# Substitutions in a nanobody against an antitoxin VbhA family protein

Target, an antitoxin VbhA family protein from Micrococcaceae (possibly one domain of it): MSTLKNKSGLTEAEVQSAVEFADAAQYLAGGCTSERARDLSREVLRGNMDADEAVEIRLAEILATGK

Starting nanobody, numbered sequentially along the chain: QVQLQESGGGLVQAGGSLRLSCAASGSTSNIRIMGWYRQAPGKQRELLASITSFGSPAYADSVKDRFTISRDNAKNTVYLQINSLKPEDTAVYYCNSISKISRTLLAEYWGQGTQVTVSS

The predicted pose of the binder on its target:
């Protein structure tokens, strides 16, 4: 599983590492982000959508669910 | 990285009005969506209004006749005008942003909140 590549060319291990690196950088800068933003970022990193699509999905979720 | 700071809360009599402000600093050009939420003691946080980077507002049905969201791009500030306040509007009001921080990464940031208390 870890050697299988997503549409982006990244393995799941590389996707996880990219999210963890971004989390660490944000934590050191005094910030944090939500689990939902992390989930969407993983989908972008996998190549299943681009970041603009991820923003539109998040907006649609906010408007539909209020959260 | 984006930092959000709310202001404008306070004590107000029923029927009164307040204008809440959310000043954004840091990487503000990456912000795509800003929103206002509130949370009363013992309740779940609820969305009140959102506004996109293009200025498109949306409102929860419960407040759309009394609340107005707006933005001032020059100040990187989003406002929530809250009118005809009722005791049930008493809550901590939170500002939130959704940013595209890279080609692949999104981040969601929250402010610390500002207390609004409506007395009868």
């Amino acid at each position: 599983m870890s050697t299988l590549k997503n549409k982006s060319g990244l393995t799941e291990a590389e996707v996880q590492s990219a999210v963890e690196f971004a989390d660490a950088a944000q934590y050191l800068a005094g910030g944090c982000t939500s689990e939902r933003a992390r989930d969407l970022s993983r989908e972008v990193l996998r190549g299943n959508m681009d970041a603009d699509e991820a923003v539109e999905i998040r907006l649609a979720e906010i408007l539909a669910t209020g959260k | 990285q984006v930092q959000l700071q709310e202001s404008g809360g306070g004590l107000v009599q029923a029927g009164g009005s307040l204008r809440l402000s959310c000043a954004a600093s840091g990487s503000t050009s990456n912000i795509r969506i800003m929103g206002w939420y509130r949370q009363a003691p013992g309740k779940q946080r609820e969305l009140l209004a959102s506004i996109t980077s293009f200025g498109s507002p949306a409102y929860a049905d419960s407040v759309k006749d009394r609340f107005t969201i707006s933005r001032d791009n020059a100040k990187n500030t989003v406002y929530l005008q809250i009118n005809s306040l009722k005791p049930e509007d008493t809550a901590v009001y939170y500002c939130n942003s959704i940013s595209k921080i890279s080609r692949t990464l999104l981040a969601e940031y929250w402010g610390q909140g500002t207390q609004v208390t409506v007395s009868s």

All structures and binding effects described here were computed by structure-based prediction; none was measured.

## Tyr109 to Leu

For Tyr109 to Leu, the model expected binding to rise. Residue 109 lies in CDR3 of the binder. The tyrosine made only marginal contact with the target's Gln26 and Cys32, whereas the leucine sat firmly against Gln26 and Thr33. The neighbouring binder residue Glu108 also gained a backbone-to-backbone hydrogen bond with target Ser34. A compact, nonpolar side chain probably suits this spot better than a large phenol. Leu109 entered the working design.

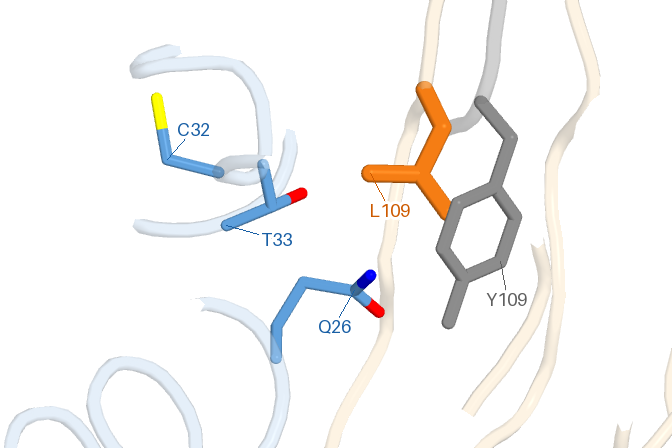
Close-up of Tyr109 to Leu, with the old side chain in gray, the new one in orange and target residues Gln26, Cys32 and Thr33 in blue. Only one of the repeated predictions is pictured each time, with dashes for its possible hydrogen bonds; the text goes by what most predictions agree on, which may be fewer bonds.

## Ser50 to Gly

Next to the working design, the Ser50 to Gly variant was predicted to bind the target far worse. Ser50, in CDR2, had only slight contact with target Leu59 and Leu63, and the model could not place the glycine reliably. So few contacts do not explain so large a predicted loss. The serine was kept.

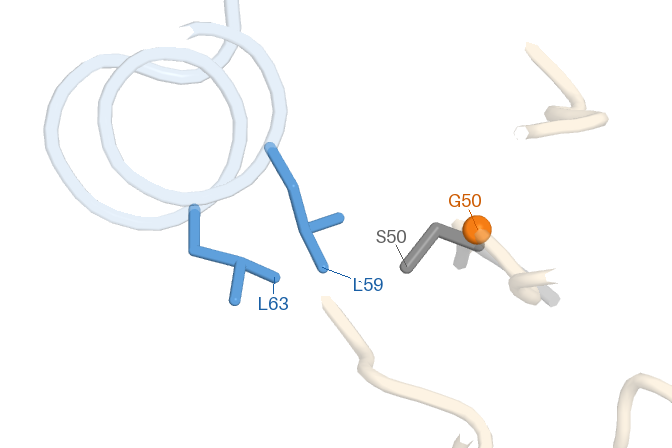
Close-up of Ser50 to Gly, with target residues Leu59 and Leu63.

## Ile98 to Gln

Carrying Ile98 to Gln, the binder was, by prediction, severely impaired in binding relative to the working design. Ile98, in CDR3, rested against target Arg58, presumably along the nonpolar part of that long side chain. No reliable placement emerged for the glutamine. Its polar amide is probably a poor substitute for a hydrocarbon side chain here. Ile98 stayed.

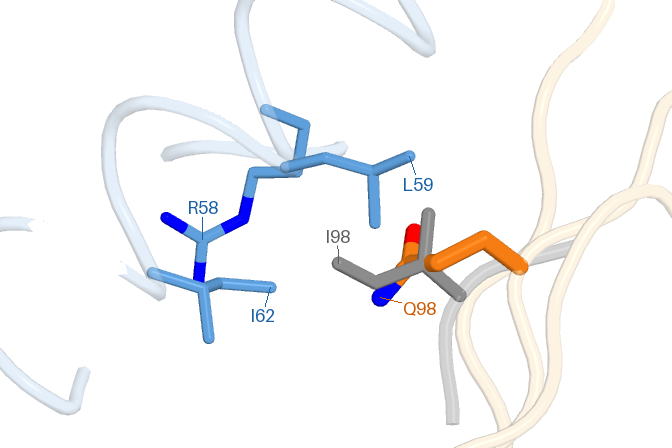
Close-up of Ile98 to Gln, with target residues Arg58, Leu59 and Ile62.

## Leu105 to Ile

Leu105 to Ile gave what was likely a better binder than the working design, according to the model. This CDR3 residue lay against target Ala22 before the substitution, and the isoleucine did the same. Both side chains are nonpolar and equal in size, differing only in where they branch. The listed contact therefore does not explain the predicted gain, though a better fit of the branched chain is possible. Ile105 was carried forward alongside Leu109.

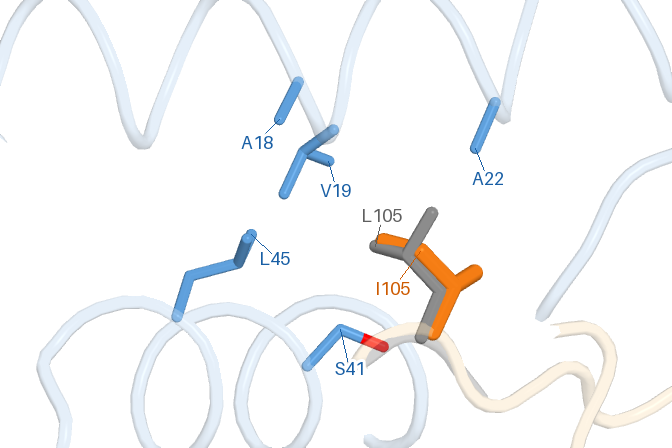
Close-up of Leu105 to Ile, with target residues Ala18, Val19, Ala22, Ser41 and Leu45.

## Leu109 to Asp

What happened to binding with Leu109 to Asp was that it was predicted to go down. The leucine's contact with target Gln26 shrank to a marginal one, and the adjacent Glu108 lost its backbone-to-backbone hydrogen bond with target Ser34. The short, charged aspartate probably cannot replace the nonpolar surface that leucine offered. The working design kept Leu109.

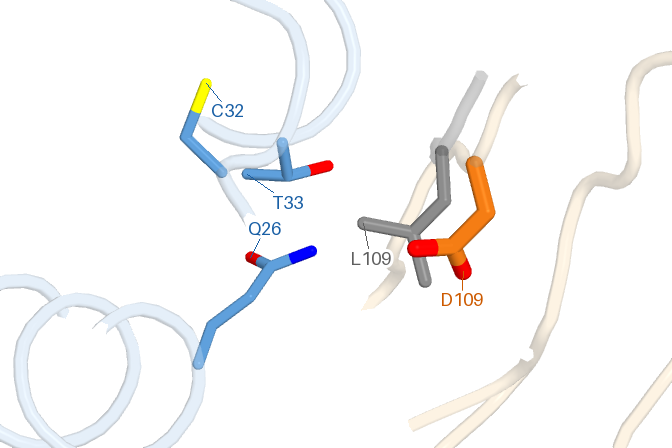
Close-up of Leu109 to Asp, with target residues Gln26, Cys32 and Thr33.

## Lys100 to Tyr

For Lys100 to Tyr, the model expected binding to fall sharply. In CDR3, Lys100 lay against target Ala51 and Val55 and formed a salt bridge with Asp52. The tyrosine kept both nonpolar contacts and made hydrogen bonds to Asp52 and to the backbone of Ala51 and Asp52, but it carries no positive charge to pair with the aspartate. Losing that charge is a plausible cause of the decline.

Elsewhere, contacts shifted both ways. Ile101 reached Gln26, and Ile105 reached Ser41 and Leu45, while Gln1 lost its contact with Gln26, and Gln3 and Gln44 lost hydrogen bonds to the backbone of Ala29 and to Lys67. Lys100 was retained.

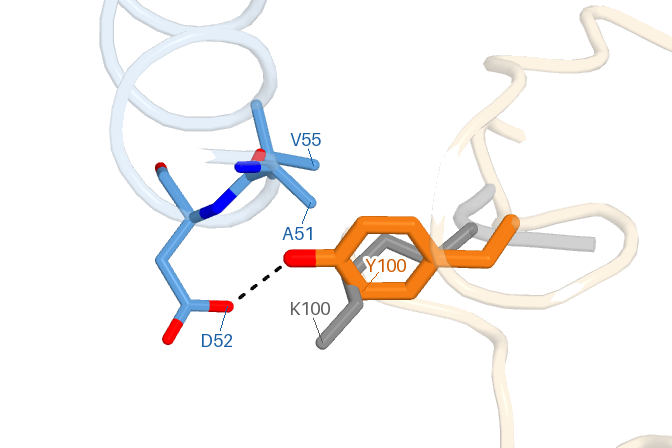
Close-up of Lys100 to Tyr, with target residues Ala51, Asp52 and Val55.

## Ser102 to Val

Next to the working design, the Ser102 to Val variant was predicted to bind the target far worse. Ser102, also in CDR3, only grazed target Ala51, and the valine could not be positioned dependably. The contacts give no clear reason for the size of the predicted loss; a role for the serine within the loop itself is possible but not shown. Ser102 remained.

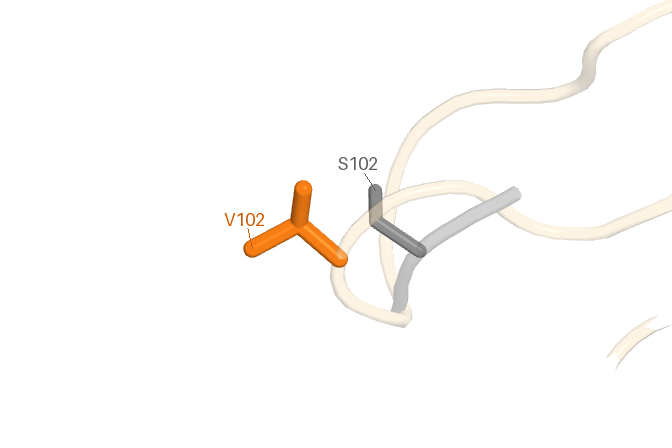
Close-up of Ser102 to Val, where no target residue is close enough to be drawn.

## Leu106 to Tyr

Carrying Leu106 to Tyr, the binder was, by prediction, severely impaired in binding relative to the working design. Leu106, in CDR3, was in contact with target Leu40, Ala51, Ala54 and Val55, and its backbone formed a hydrogen bond to Ser41. The model found no trustworthy position for the tyrosine. Its bulk and polar hydroxyl are probably a poor match for a site filled by a medium-sized nonpolar chain. Leu106 was kept.

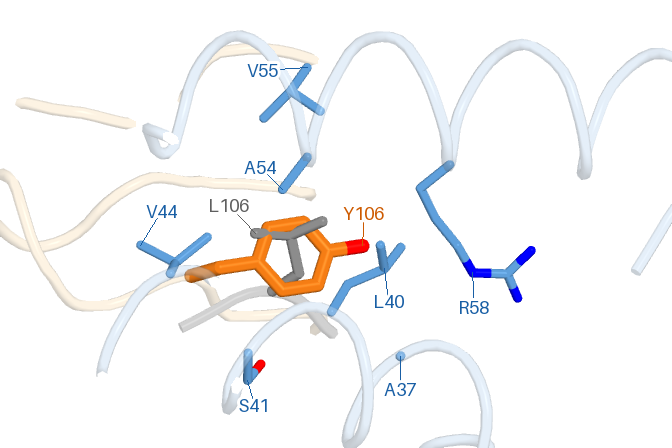
Close-up of Leu106 to Tyr, with target residues Ala37, Leu40, Ser41, Val44, Ala54, Val55 and Arg58.

## Lys100 to Arg

Lys100 to Arg gave what was likely a far poorer binder than the working design, according to the model. The lysine's salt bridge with target Asp52 and its contacts with Ala51 and Val55 were the interactions at stake. Arginine keeps the positive charge, yet its placement was unreliable. Charge alone is evidently not enough in these predictions; the larger, differently shaped head group may fit badly. The working design still carried Lys100.

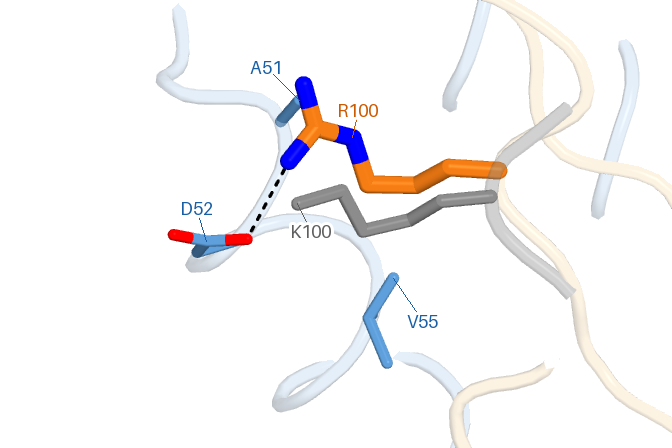
Close-up of Lys100 to Arg, with target residues Ala51, Asp52 and Val55.

## Leu109 to Asn

What happened to binding with Leu109 to Asn was that it was predicted to go down. Only marginal contact with target Gln26 and Cys32 was left, and Glu108 again lost its backbone-to-backbone hydrogen bond with Ser34. Asparagine is close to aspartate in size but uncharged, so negative charge cannot be the whole problem at this position. Loss of nonpolar surface fits both variants. Leu109 stayed.

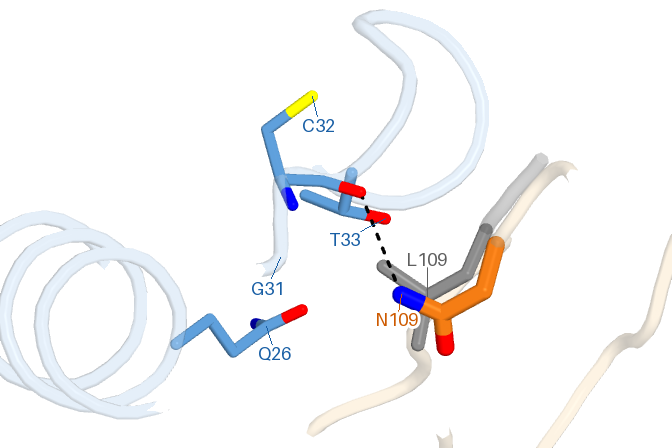
Close-up of Leu109 to Asn, with target residues Gln26, Gly31, Cys32 and Thr33.

## Ser50 to Gly, with Leu109 and Ile105 present

For Ser50 to Gly in this later design, the model expected binding to fall sharply. The serine now had slight contact with target Leu63 alone, and the glycine held no lasting contact with the target. Gln1, in the binder's framework, also lost its contact with Gln26. These small changes do not account for the size of the predicted drop, which matched the earlier result at this position. Ser50 was kept.

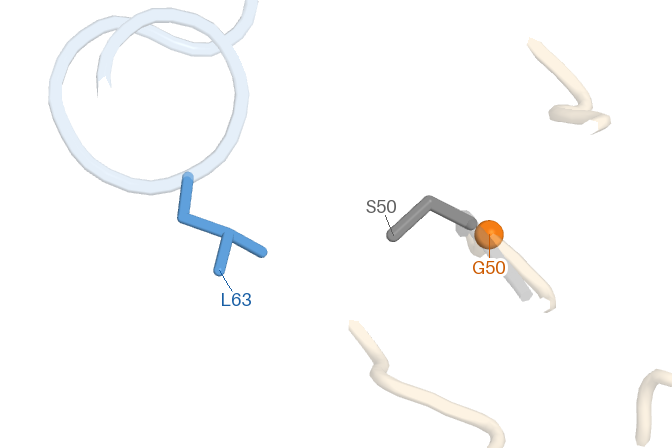
Close-up of Ser50 to Gly in the later design, with target residue Leu63.

## Ile105 to Tyr

Next to the working design, the Ile105 to Tyr variant was predicted to bind the target worse. The tyrosine kept the contact with target Ala22 and added both contact and a hydrogen bond with Asp23. In exchange, Lys100 lost its contact with Val55, and Leu106 its contact with Leu40. The larger side chain may have disturbed these neighbours, at a cost the new hydrogen bond did not repay. Ile105 remained.

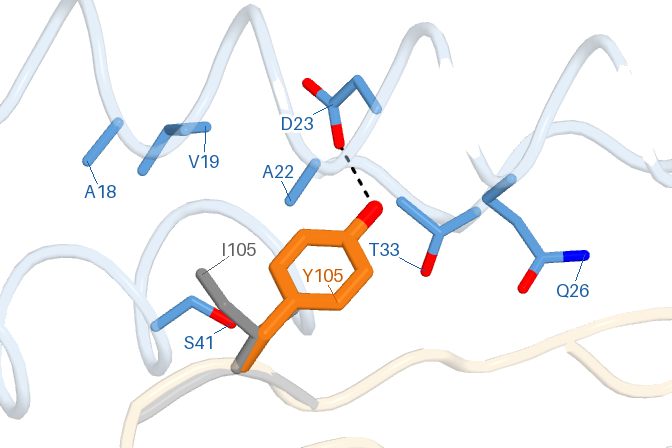
Close-up of Ile105 to Tyr, with target residues Ala18, Val19, Ala22, Asp23, Gln26, Thr33 and Ser41.

## Leu106 to Ala

Carrying Leu106 to Ala, the binder was, by prediction, severely impaired in binding relative to the working design. The leucine touched target Leu40, Ala51, Ala54 and Val55, with a backbone hydrogen bond to Ser41. Alanine is nonpolar too, but the model could not settle it in place. It is probably too small to fill the space that leucine occupied. Leu106 was retained.

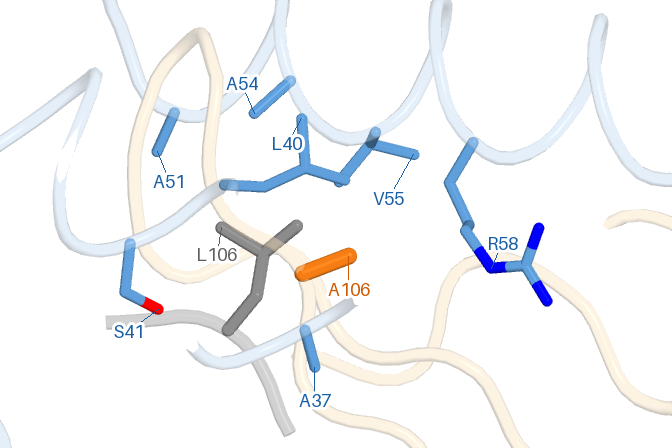
Close-up of Leu106 to Ala, the variant laid onto the earlier design's pose, with target residues Ala37, Leu40, Ser41, Ala51, Ala54, Val55 and Arg58.

## Ser50 to Arg

Ser50 to Arg gave what was likely a far poorer binder than the working design, according to the model. The serine had slight contact with target Leu63, and the arginine had no dependable placement. A long, charged side chain is an unlikely partner for a leucine, but that cannot explain why glycine also failed here. The working design kept its serine.

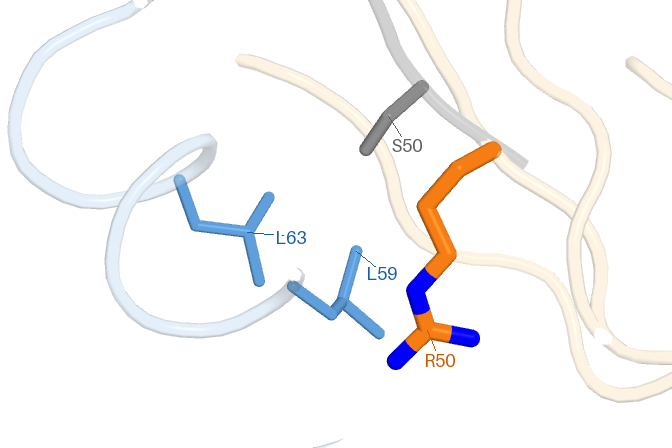
Close-up of Ser50 to Arg, with target residues Leu59 and Leu63.

## Ile98 to Glu

What happened to binding with Ile98 to Glu was that it was predicted to go down steeply. The isoleucine had been in contact with target Arg58. Glutamate could in principle pair with that positive charge, yet the model gave it no reliable position. As with glutamine, a polar group probably cannot replace nonpolar surface here. Ile98 stayed.

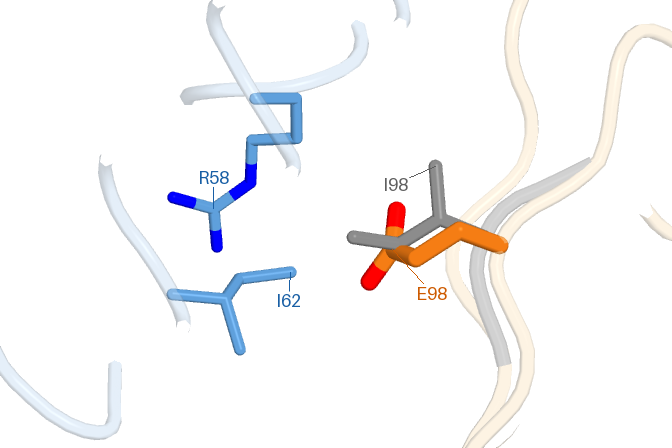
Close-up of Ile98 to Glu, with target residues Arg58 and Ile62.

## Ile33 to Tyr

For Ile33 to Tyr, the model expected binding to hold about level. Ile33, in CDR1, was in contact with target Val55 and Leu59; the tyrosine kept Leu59 and exchanged Val55 for Ile62. Gln3 gained contact with Ala29, while Leu47 lost its contact with Ile62 and its backbone-to-backbone hydrogen bond with Gly66. These gains and losses may roughly cancel. With no predicted advantage, the substitution was not carried forward.

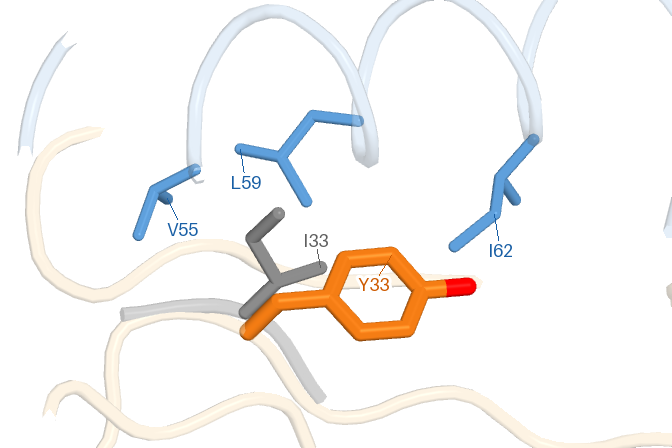
Close-up of Ile33 to Tyr, with target residues Val55, Leu59 and Ile62.

## Ile98 to Phe

Next to the working design, the Ile98 to Phe variant was predicted to bind the target better. The isoleucine had touched only Arg58; the phenylalanine kept that contact and added Ala37, Leu40 and Val55. Gln3, Ile33 and Thr52 also gained contacts, with Ala29, Ile62 and Leu59 respectively.

There were losses as well: Leu47 gave up its backbone hydrogen bond with Gly66, and Leu106 its contacts with Ala51 and Val55. The broader nonpolar surface of the aromatic ring probably outweighed them. Phe98 joined the working design.

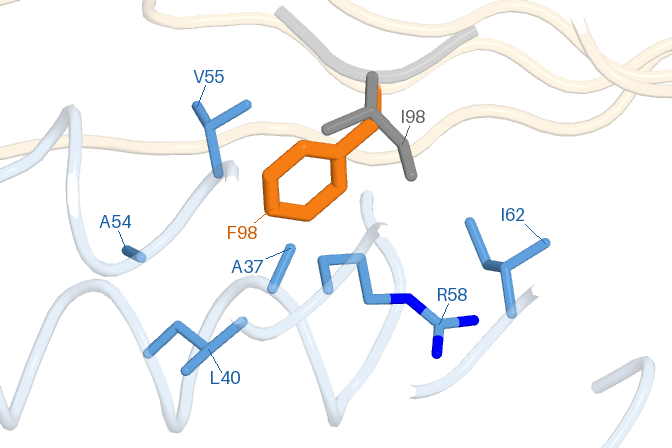
Close-up of Ile98 to Phe, with target residues Ala37, Leu40, Ala54, Val55, Arg58 and Ile62.

## Leu106 to Thr

Carrying Leu106 to Thr, the binder was, by prediction, severely impaired in binding relative to the working design. With Phe98 present, Leu106 was in contact with target Leu40, Ser41 and Ala54 and kept its backbone hydrogen bond to Ser41. The threonine could not be placed reliably. It is smaller and more polar than leucine, and probably fills this nonpolar site poorly. Leu106 was kept.

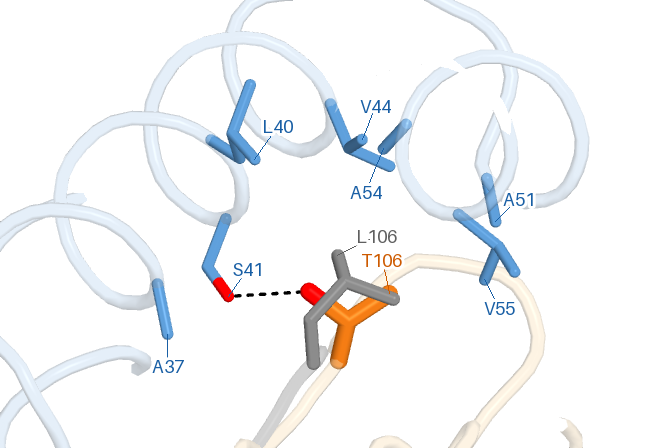
Close-up of Leu106 to Thr, with target residues Ala37, Leu40, Ser41, Val44, Ala51, Ala54 and Val55.

## The final design

The best design overall carried Tyr109 to Leu, Leu105 to Ile and Ile98 to Phe. It was predicted to bind far better than the starting nanobody, and its interface was modelled with confidence.

Final design: QVQLQESGGGLVQAGGSLRLSCAASGSTSNIRIMGWYRQAPGKQRELLASITSFGSPAYADSVKDRFTISRDNAKNTVYLQINSLKPEDTAVYYCNSFSKISRTILAELWGQGTQVTVSS

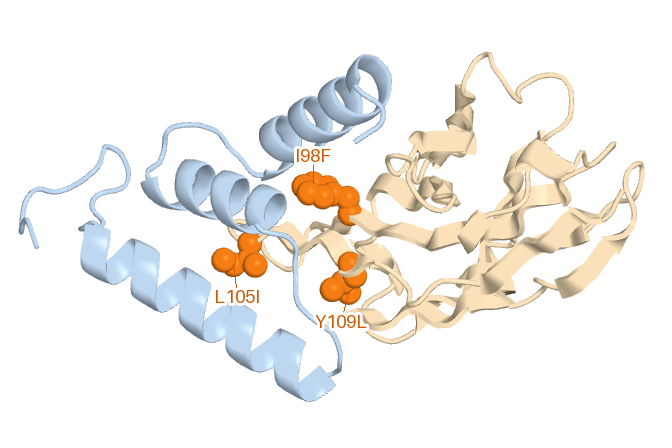
The whole final complex, with the target in pale blue, the binder in pale orange and the side chains that differ from the start as orange spheres.

## What this target wants from a binder

The predictions favored a CDR3 that presents mostly nonpolar side chains to the target's helices, with one well-placed positive charge. At position 98, a broad nonpolar side chain was preferred: phenylalanine surpassed isoleucine, while glutamine and glutamate were strongly disfavored. Position 106, facing Leu40 and Ala54, called for leucine; tyrosine, alanine and threonine all did far worse, which suggests that both size and nonpolar character matter.

Position 100 favored lysine, which pairs with Asp52. Neither tyrosine's hydrogen bonds nor arginine's charge made up for its loss. Position 109, beside Gln26, favored leucine over tyrosine, aspartate and asparagine. Position 105, against Ala22, favored isoleucine, slim and branched, over leucine and tyrosine, though the contacts do not show why it surpassed leucine.

Position 33 was more tolerant, with isoleucine and tyrosine predicted to be about equal. Ser50 and Ser102 are best left alone: every substitution tried there was predicted to be very costly, for reasons the contacts do not reveal. Glu108, modelled in contact with Ser34 and Arg58, also looks worth preserving, although no substitution tested it directly.

The main things to avoid are polar replacements at 98, 106 and 109, and the assumption that an added hydrogen bond or a conserved charge will make up for a poor fit.